The starting design is a 69-residue minibinder with three helices, modelled against the transcriptional regulator CtsR from Halobacteroidaceae.

Target sequence: MKSLSDNIEEYIKGLLKVNNTIKIQRNKLADKFNCVPSQINYVLQTRFSFEKGYIIESYRGGNGYIKVTKIRLNINQNIINRLYNMIGDYINQKQAFSLIERLFEEEIISFSEKLLLEAMVNRDSIGLSLPTRDSVRARLLKNVLQTLLRVKR

Starting binder sequence: EFSWDDYSEEEKKELMQSFKSAIKAGADLPGLKEELKYLKERYPKASPHMKPALQEEINIVEELIKELQ

Co-folded model of the target and the binder:
Amino acid sequence: MKSLSDNIEEYIKGLLKVNNTIKIQRNKLADKFNCVPSQINYVLQTRFSFEKGYIIESYRGGNGYIKVTKIRLNINQNIINRLYNMIGDYINQKQAFSLIERLFEEEIISFSEKLLLEAMVNRDSIGLSLPTRDSVRARLLKNVLQTLLRVKR
Amino acid sequence: EFSWDDYSEEEKKELMQSFKSAIKAGADLPGLKEELKYLKERYPKASPHMKPALQEEINIVEELIKELQ
């Protein structure tokens, strides 16, 4: 009664019960389940999405690793997740600095981390024209927020 | 267990787009060549219902290799 995708999902969730972060190799998993690599990617995209509480990081194309992290939400992680969802495809400097200030006010980041993030995402550091500058800024901050969810308890 | 025919045309497109996106992320030429080797070694051993999916994956990896060369 379980689909192949259900079996793959159950296996990965089983590994995540032991550790919050696992490394998998797409091709080894495809061999294990006698399926194609594309089905492994599809399961990860549809069953282990960020909105379902997971972070997926891919390393070196098909022969590398996929790192899956289960997000365990606490009060700080709820704030980070909300801030992440407020970032659309674009964020201007004023909005970015407000988001970084909120992270500092909630003690999620230190004062030095605040200053470094502001220096990295300001308009002069990115140095591109609109709208590309705001698109790059959004992407950078989303990556920072995902990293904070992974490393902060 | 896997059968390409069990997927709708929309699902097939989603599978291949997901594969392409994942392979393209962080891809370099050695990594793409390793993936192509894996797929080509897998293809002759695969069931008839799996071969069409593997062929699409091979085509995608070959296209990406060509773009990097």
């Amino acid at each position: 009664m379980k689909s192949l995708s259900d079996n793959i999902e159950e296996y990965i969730k089983g590994l995540l019960k032991v550790n919050n972060t696992i490394k998998i190799q797409r091709n080894k998993l495809a061999d294990k389940f006698n399926c194609v690599p594309s089905q492994i990617n599809y399961v990860l995209q549809t069953r282990f999405s960020f909105e379902k509480g997971y972070i997926i990081e891919s390393y070196r194309g098909g022969n590398g690793y996929i790192k899956v992290t289960k997000i365990r939400l606490n009060i700080n992680q709820n704030i980070i997740n909300r801030l992440y969802n407020m970032i659309g495809d674009y964020i201007n400097q004023k909005q970015a600095f407000s988001l970084i200030e909120r992270l500092f006010e909630e003690e999620i980041i230190s004062f030095s981390e605040k200053l470094l993030l502001e220096a990295m995402v300001n308009r002069d550091s990115i140095g591109l024209s609109l709208p590309t500058r705001d698109s790059v800024r959004a992407r950078l901050l989303k990556n920072v927020l995902q990293t904070l969810l992974r490393v902060k308890r | 267990e896997f059968s390409w025919d069990d997927y709708s045309e929309e699902e097939k497109k989603e599978l291949m787009q997901s594969f392409k996106s994942a392979i393209k992320a962080g891809a370099d030429l050695p990594g793409l060549k390793e993936e192509l080797k894996y797929l080509k070694e897998r293809y002759p051993k695969a069931s008839p219902h799996m071969k069409p999916a593997l062929q699409e994956e091979i085509n995608i990896v070959e296209e990406l290799i060509k773009e990097l060369q």

Structures and outcomes here are computed rather than measured, with each substitution judged by how a model rates the predicted interface.

The binder sits around the target's Val36, Pro37 and Ser38. From its first helix, Leu15 and Phe19 pack on Ser38, while Ile23 reaches a target loop at Gly62. From the second, Glu35, Tyr38 and Arg42 make polar contacts with the target's Asn27 and Asp31. From the third, Met50, Ala53 and Leu54 cover Val36, and Glu57 hydrogen-bonds to Ser38. Near the binder's N-terminus, Phe2 and Tyr7 meet the target's Gln39. Each mutant is compared with the parent sequence, the best design up to that point.

## Mutant 1

With Phe19Tyr and Ala25Ile, both in the first helix, predicted binding is improved. Tyr19 keeps the aromatic packing on the target's Pro37 and Ser38. Ala25 only grazed the target's Gly61, whereas Ile25 forms a backbone-to-backbone hydrogen bond with it, perhaps because the larger side chain shifts the local fit. The credit cannot be divided, and both substitutions enter the parent sequence.

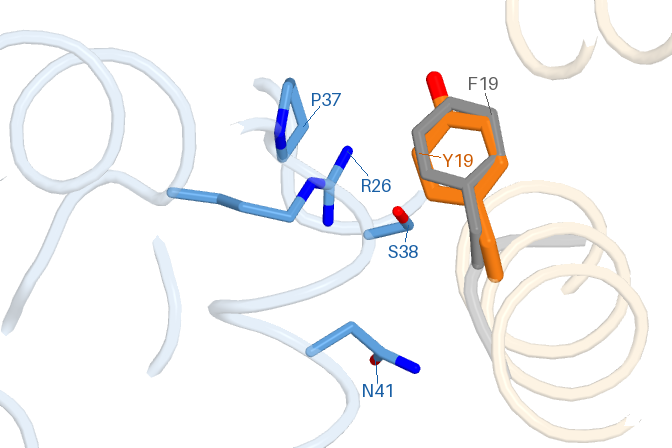
Phe19Tyr beside the target's Pro37 and Ser38, with the old side chain in gray, the new one in orange and target residues in blue. The close-ups each come from a single predicted structure, whose polar contacts are dashed; the text counts only contacts that most of the models share.

## Mutant 2

Ile23Leu, in the first helix, and Ala27Leu, in the following loop, together come out ahead in the prediction. Both positions touch the target only lightly before and after, so their own contacts explain little. The gain may be indirect: the binder's Lys24 now hydrogen-bonds to the target's Arg60 through the backbone, and Glu14 packs on the target's Tyr42. Both are carried forward.

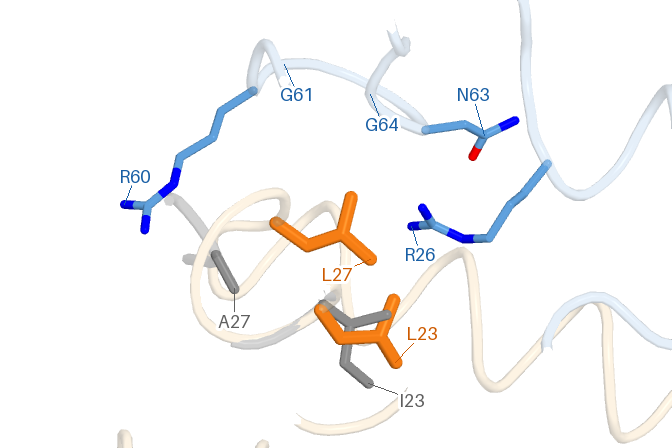
Ala27Leu and Ile23Leu near the target's Arg26, Arg60, Asn63 and Gly64.

## Mutant 3

Leu15Phe with Arg42Pro is far less likely to bind, by the model, which finds no reliable arrangement for the complex. Leu15 had packed on the target's Ser38 and Tyr42, while Arg42 formed a salt bridge with Asp31 and a hydrogen bond to the Cys35 backbone. Proline can do neither and tends to disrupt helices, though phenylalanine's bulk could also contribute. The parent sequence stands.

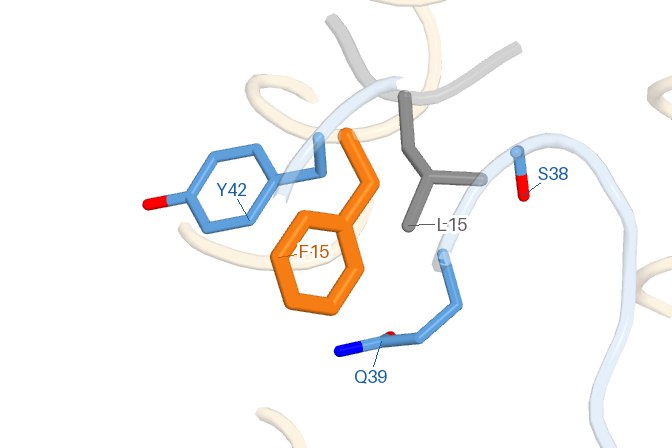
Leu15Phe with the target's Ser38, Gln39 and Tyr42.

## Mutant 4

The calculation is next given Ile25Leu and Gly26Val, at the end of the first helix, and strongly disfavors them. Leu25 keeps the backbone hydrogen bond that Ile25 now makes with the target's Arg60. Val26 packs on the target's Ser58 and Gly64, where glycine made only glancing contact. Added contact need not help: a helix end often relies on backbone angles that suit glycine and strain valine. Neither is kept.

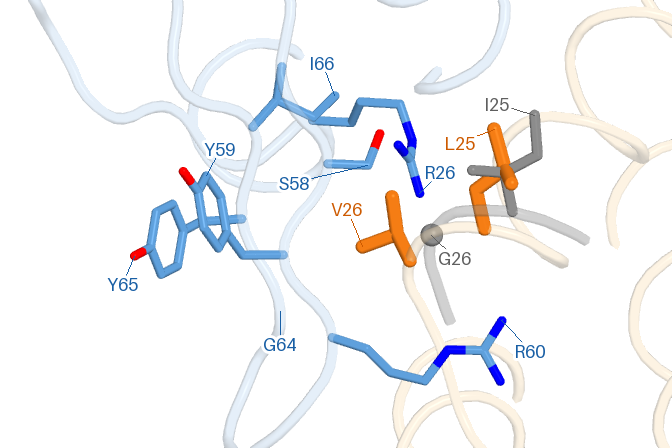
Gly26Val and Ile25Leu beside the target's Ser58, Arg60 and Gly64.

## Mutant 5

Leu15Ile, on its own, is predicted to boost binding. Isoleucine packs on the same target residues, Ser38 and Tyr42, and the binder's neighboring Glu14 gains a hydrogen bond to Tyr42. Size and hydrophobicity are unchanged, so branching closer to the backbone probably gives a better fit. Ile15 joins the parent sequence.

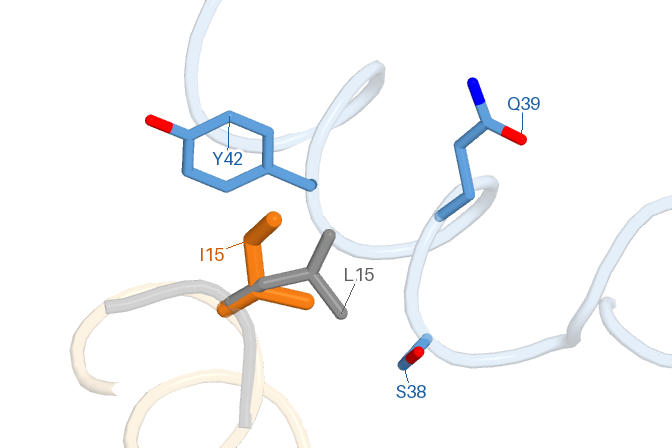
Leu15Ile against the target's Ser38 and Tyr42.

## Mutant 6

Leu23Phe and Glu57Tyr leave the mutant far behind in the prediction, without a dependable binding mode. Leu23 only brushed the target's Arg26, but Glu57 hydrogen-bonded to both the side chain and backbone of Ser38. Tyrosine is unlikely to reproduce that carboxylate grip, making it the stronger suspect. Both are dropped.

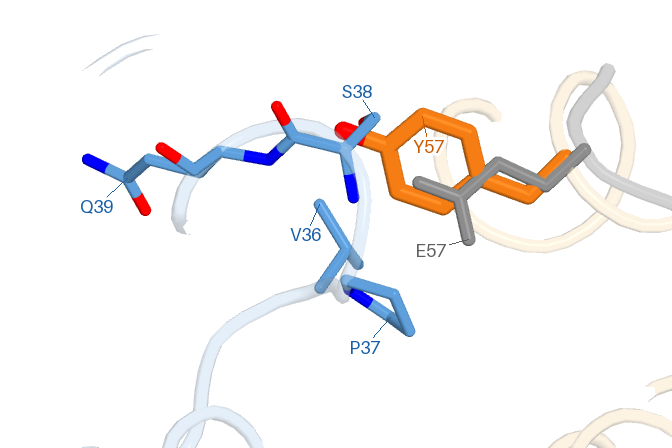
Glu57Tyr, laid onto the parent's pose, beside the target's Val36, Pro37 and Ser38.

## Mutant 7

When Tyr7Lys is combined with Glu35Ser, predicted binding is sharply reduced. Lys7, in the N-terminal loop, packs on the target's Tyr42 instead of hydrogen-bonding to Gln39. Ser35 scarcely reaches the target's Asn27, to which glutamate was bonded. The binder's Phe2 also loses packing, so the cost may be spread over several places. The parent sequence is retained.

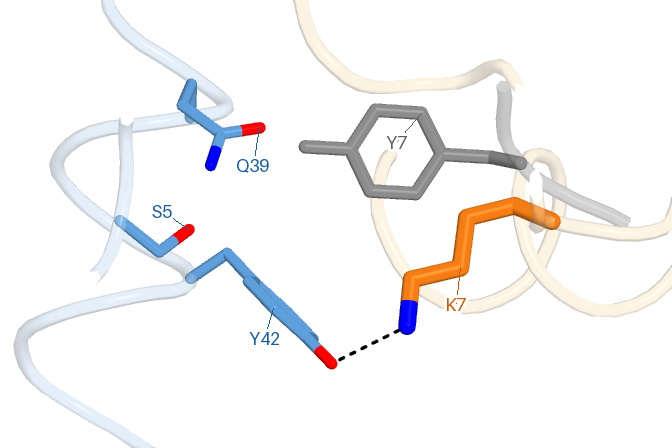
Tyr7Lys among the target's Ser5, Gln39 and Tyr42.

## Mutant 8

Phe2Ile alone is strongly disfavored by the calculation. The phenyl ring lay against the target's Leu4, Cys35, Val36 and Gln39, while isoleucine packs only on Ser3. The binder's Arg42 also loses its salt bridge to Asp31. Hydrophobicity is evidently not enough here, and the patch seems to need a broad, flat ring. Phe2 stays.

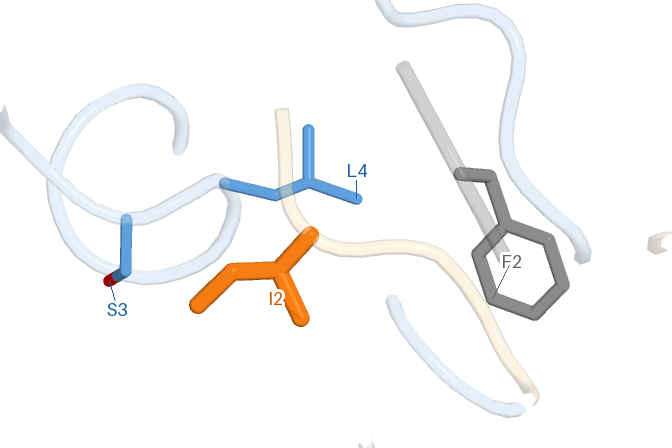
Phe2Ile near the target's Ser3 and Leu4, with the old binder laid onto the new pose.

## Mutant 9

Ile15Ser and Met50Ile together are predicted to diminish binding greatly. Ser15 gains a hydrogen bond to the backbone of the target's Ser38 but offers much less nonpolar surface. Met50, in the third helix, lay along the target's Asn34, Cys35 and Val36, a stretch that the shorter isoleucine hardly reaches. Either loss of packing could be responsible, and neither substitution is kept.

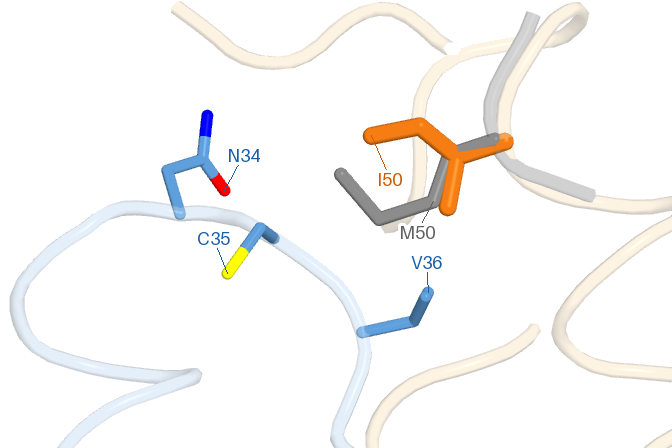
Ile50 and the Met50 it replaces in Met50Ile, facing the target's Asn34, Cys35 and Val36.

## Mutant 10

Ile25Leu with Leu27Ile comes out behind in the prediction. Position 25 keeps its backbone hydrogen bond to the target's Arg60, and position 27 remains at the fringe of the interface. The contacts do not explain the decline. It is milder than when Leu25 came with Val26, which hints that valine added a cost of its own. The parent sequence is unchanged.

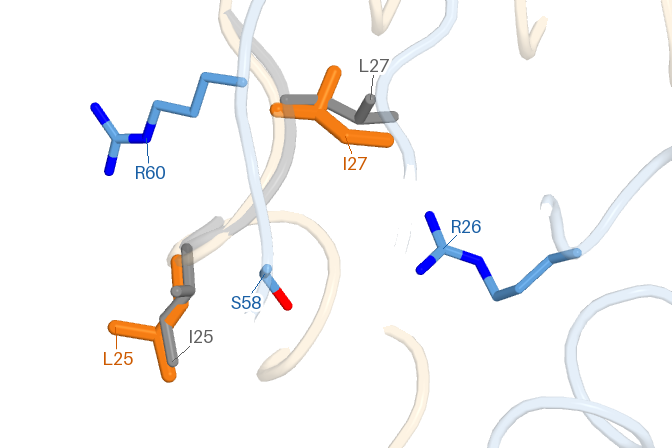
Ile25Leu and Leu27Ile near the target's Arg26, Ser58 and Arg60.

## Mutant 11

With Glu35Tyr and Met50Tyr, the binder is much less likely to bind, by the model, and cannot be placed with confidence. The parent's Glu35 hydrogen-bonded to the target's Asn27, and its flexible Met50 followed the loop from Asn34 to Val36. A rigid ring might fit poorly at either site, and this mutant alone cannot say which. The pair is set aside.

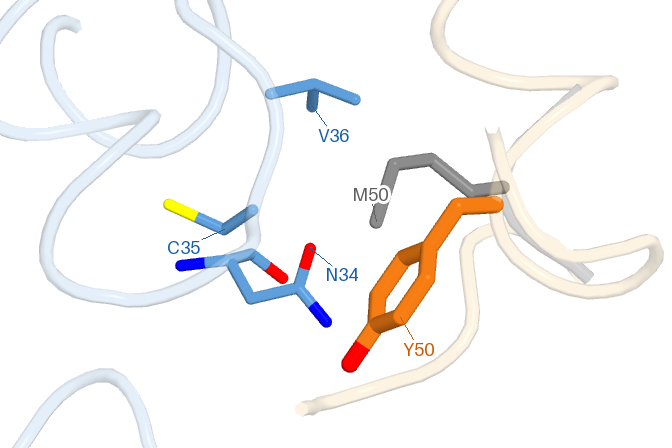
Met50Tyr, laid onto the parent's pose, beside the target's Asn34, Cys35 and Val36.

## Mutant 12

For Ile15Leu plus Glu57Ser, predicted binding is greatly reduced, and no convincing complex emerges. Leucine already packed on the target's Ser38 and Tyr42 in earlier parents, so its return is unlikely to explain so large a fall. More probably, Ser57 is too short to replace glutamate's hydrogen bonds to Ser38. Neither is adopted.

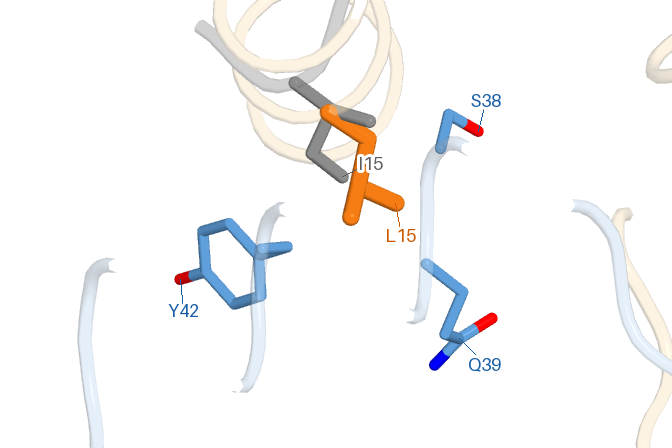
Ile15Leu with the target's Ser38, Gln39 and Tyr42.

## Mutant 13

Phe2Met and Leu27Met, both in loops, fall far behind in the prediction. Met27 is as peripheral as leucine was. Met2 merely skims the target's Leu4 and Gln39 and gives up the packing on Cys35 and Val36. This echoes Phe2Ile, again suggesting that an aliphatic chain cannot stand in for the ring. Both are discarded.

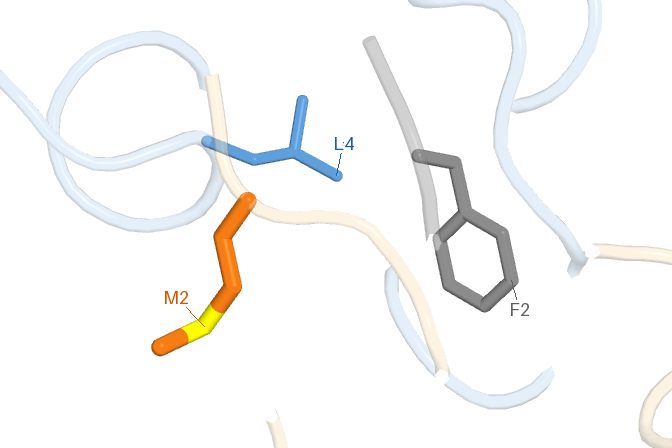
Phe2Met near the target's Leu4, with the old binder laid onto the new pose.

## Mutant 14

Arg42Leu together with Glu57Ala is heavily disfavored by the calculation, leaving the binder's position uncertain. Both residues suit helices, but their side chains cannot replace Arg42's bonds to the target's Asp31 and Cys35 or Glu57's to Ser38. Losing these polar anchors is the likely cause, although their shares are unknown. The parent sequence keeps both charges.

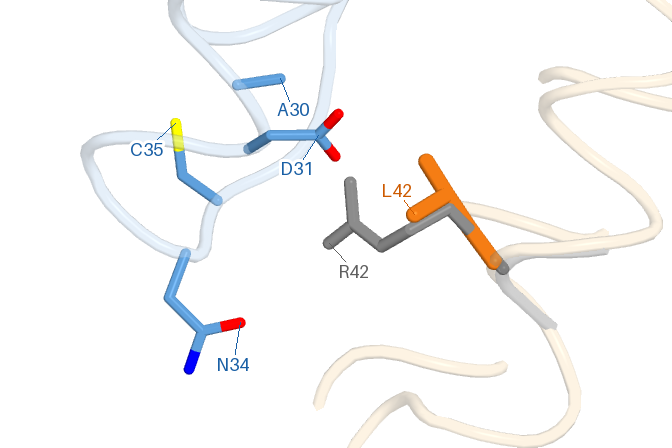
Arg42Leu, laid onto the parent's pose, beside the target's Asp31, Asn34 and Cys35.

## Mutant 15

After Glu63Asp, predicted binding is essentially unchanged. This third-helix position has no consistent contact with the target in either form, and the substitution preserves its charge. Glu63 is retained.

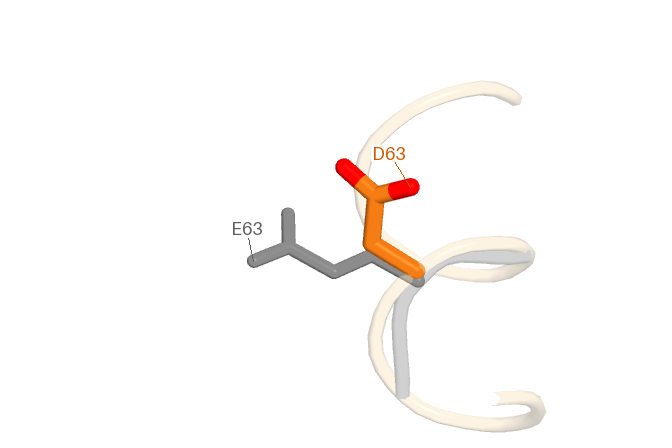
Glu63Asp, with no target residue close enough to be drawn.

## Mutant 16

Leu27Tyr with Glu35Tyr is more likely to bind, by the model. Where leucine just grazed the target's Arg60, Tyr27 packs along Gly62, Asn63 and Gly64, whose exposed backbone can suit a flat ring. Tyr35 trades the hydrogen bond to the target's Asn27 for packing on Asn27 and Pro37. The binder's Gly26 gains a backbone hydrogen bond to Gly64, while those from Lys24 and Ile25 to Arg60 disappear.

Both tyrosines enter the parent sequence, with the credit shared. Since Tyr35 is accommodated here, Met50Tyr becomes the likelier problem in mutant 11.

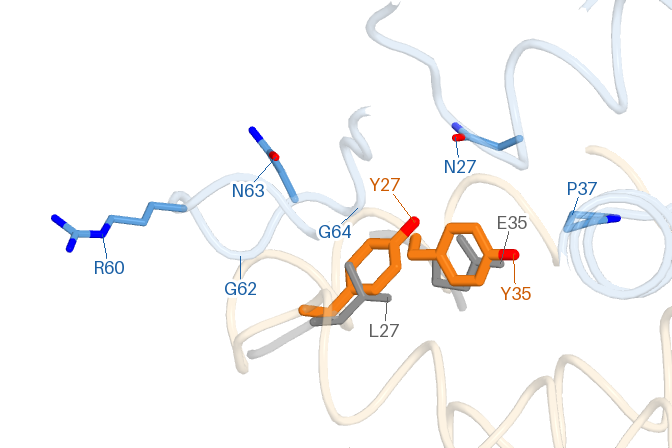
Leu27Tyr and Glu35Tyr with the target's Asn27, Pro37, Gly62, Asn63 and Gly64.

## Mutant 17

Glu11Met and Tyr19Trp, in the first helix, are predicted to diminish binding substantially. Met11 reaches the target's Tyr42, where glutamate had no steady contact, and Trp19 adds Arg26 and Asn41 to the packing on Pro37 and Ser38. However, the binder's Gly26 loses its bond to Gly64, and Tyr27 leaves Asn63 and Gly64. The larger ring may push the binder off that target loop. Neither is kept.

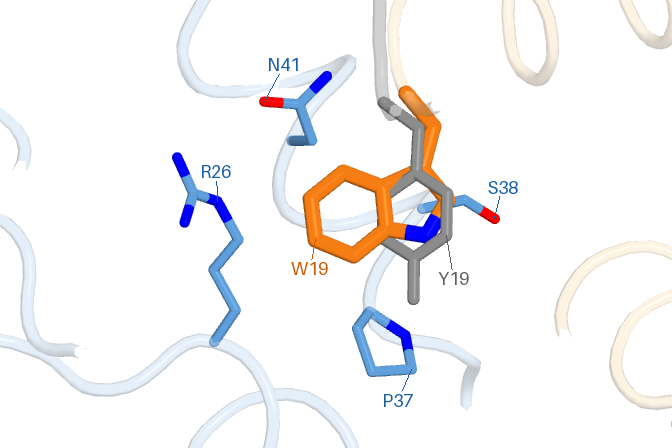
Tyr19Trp among the target's Arg26, Pro37, Ser38 and Asn41.

## Mutant 18

Ser18Asn with Tyr27Asp is far less likely to bind, by the model, which settles on no trustworthy pose. Ser18 hydrogen-bonded to the target's Asn41 and Gln45, a spacing the longer asparagine may not fit. Asp27 puts a small, charged group where a ring covered the target's glycine-rich loop. Either could be costly, and both are dropped.

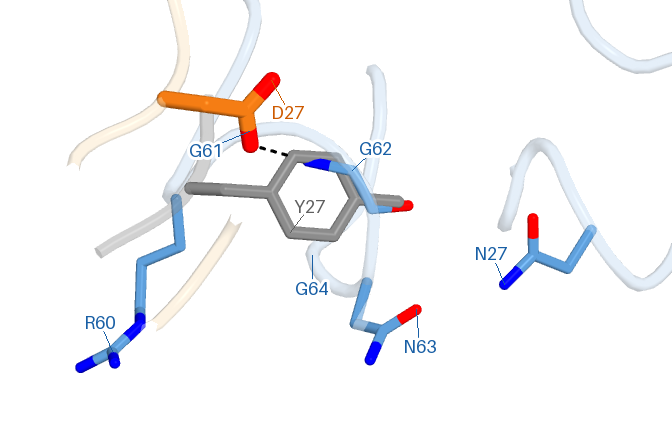
Tyr27Asp beside the target's Gly62, Asn63 and Gly64.

## What the target wants

The best design is mutant 16, which carries Leu15Ile, Phe19Tyr, Ile23Leu, Ala25Ile, Ala27Tyr and Glu35Tyr relative to the start. Its predicted binding is greatly improved, and its interface is modelled with confidence.

Final binder sequence: EFSWDDYSEEEKKEIMQSYKSALKIGYDLPGLKEYLKYLKERYPKASPHMKPALQEEINIVEELIKELQ

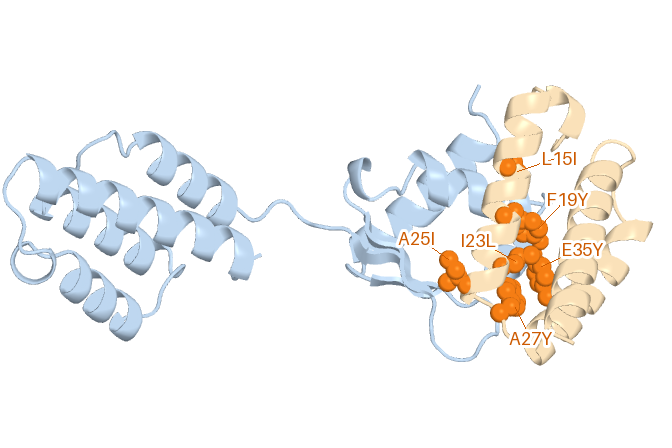
The whole final complex, with the target in pale blue, the binder in pale orange and the side chains that differ from the start as orange spheres.

The predictions favor a nonpolar cover over the target's Cys35 to Ser38: an aromatic ring at binder position 2, branched isoleucine at 15, tyrosine at 19 and flexible methionine at 50. They also favor keeping the polar anchors, Arg42 against the target's Asp31 and Glu57 against Ser38, along with Tyr7 and Ser18, although all four were changed only in pairs. The binder's Tyr38, Ala53 and Leu54 contribute contacts but were never varied. At the edge, the calculation prefers tyrosines at 27 and 35 together, lying on the target's glycine-rich loop and on Asn27 and Pro37, with glycine kept at 26.

The predictions argue against an aliphatic residue at position 2 and, less directly, against removing the charged anchors or adding bulk at 19, 26 or 50. Extra contacts are not favored when they come at the expense of the existing fit.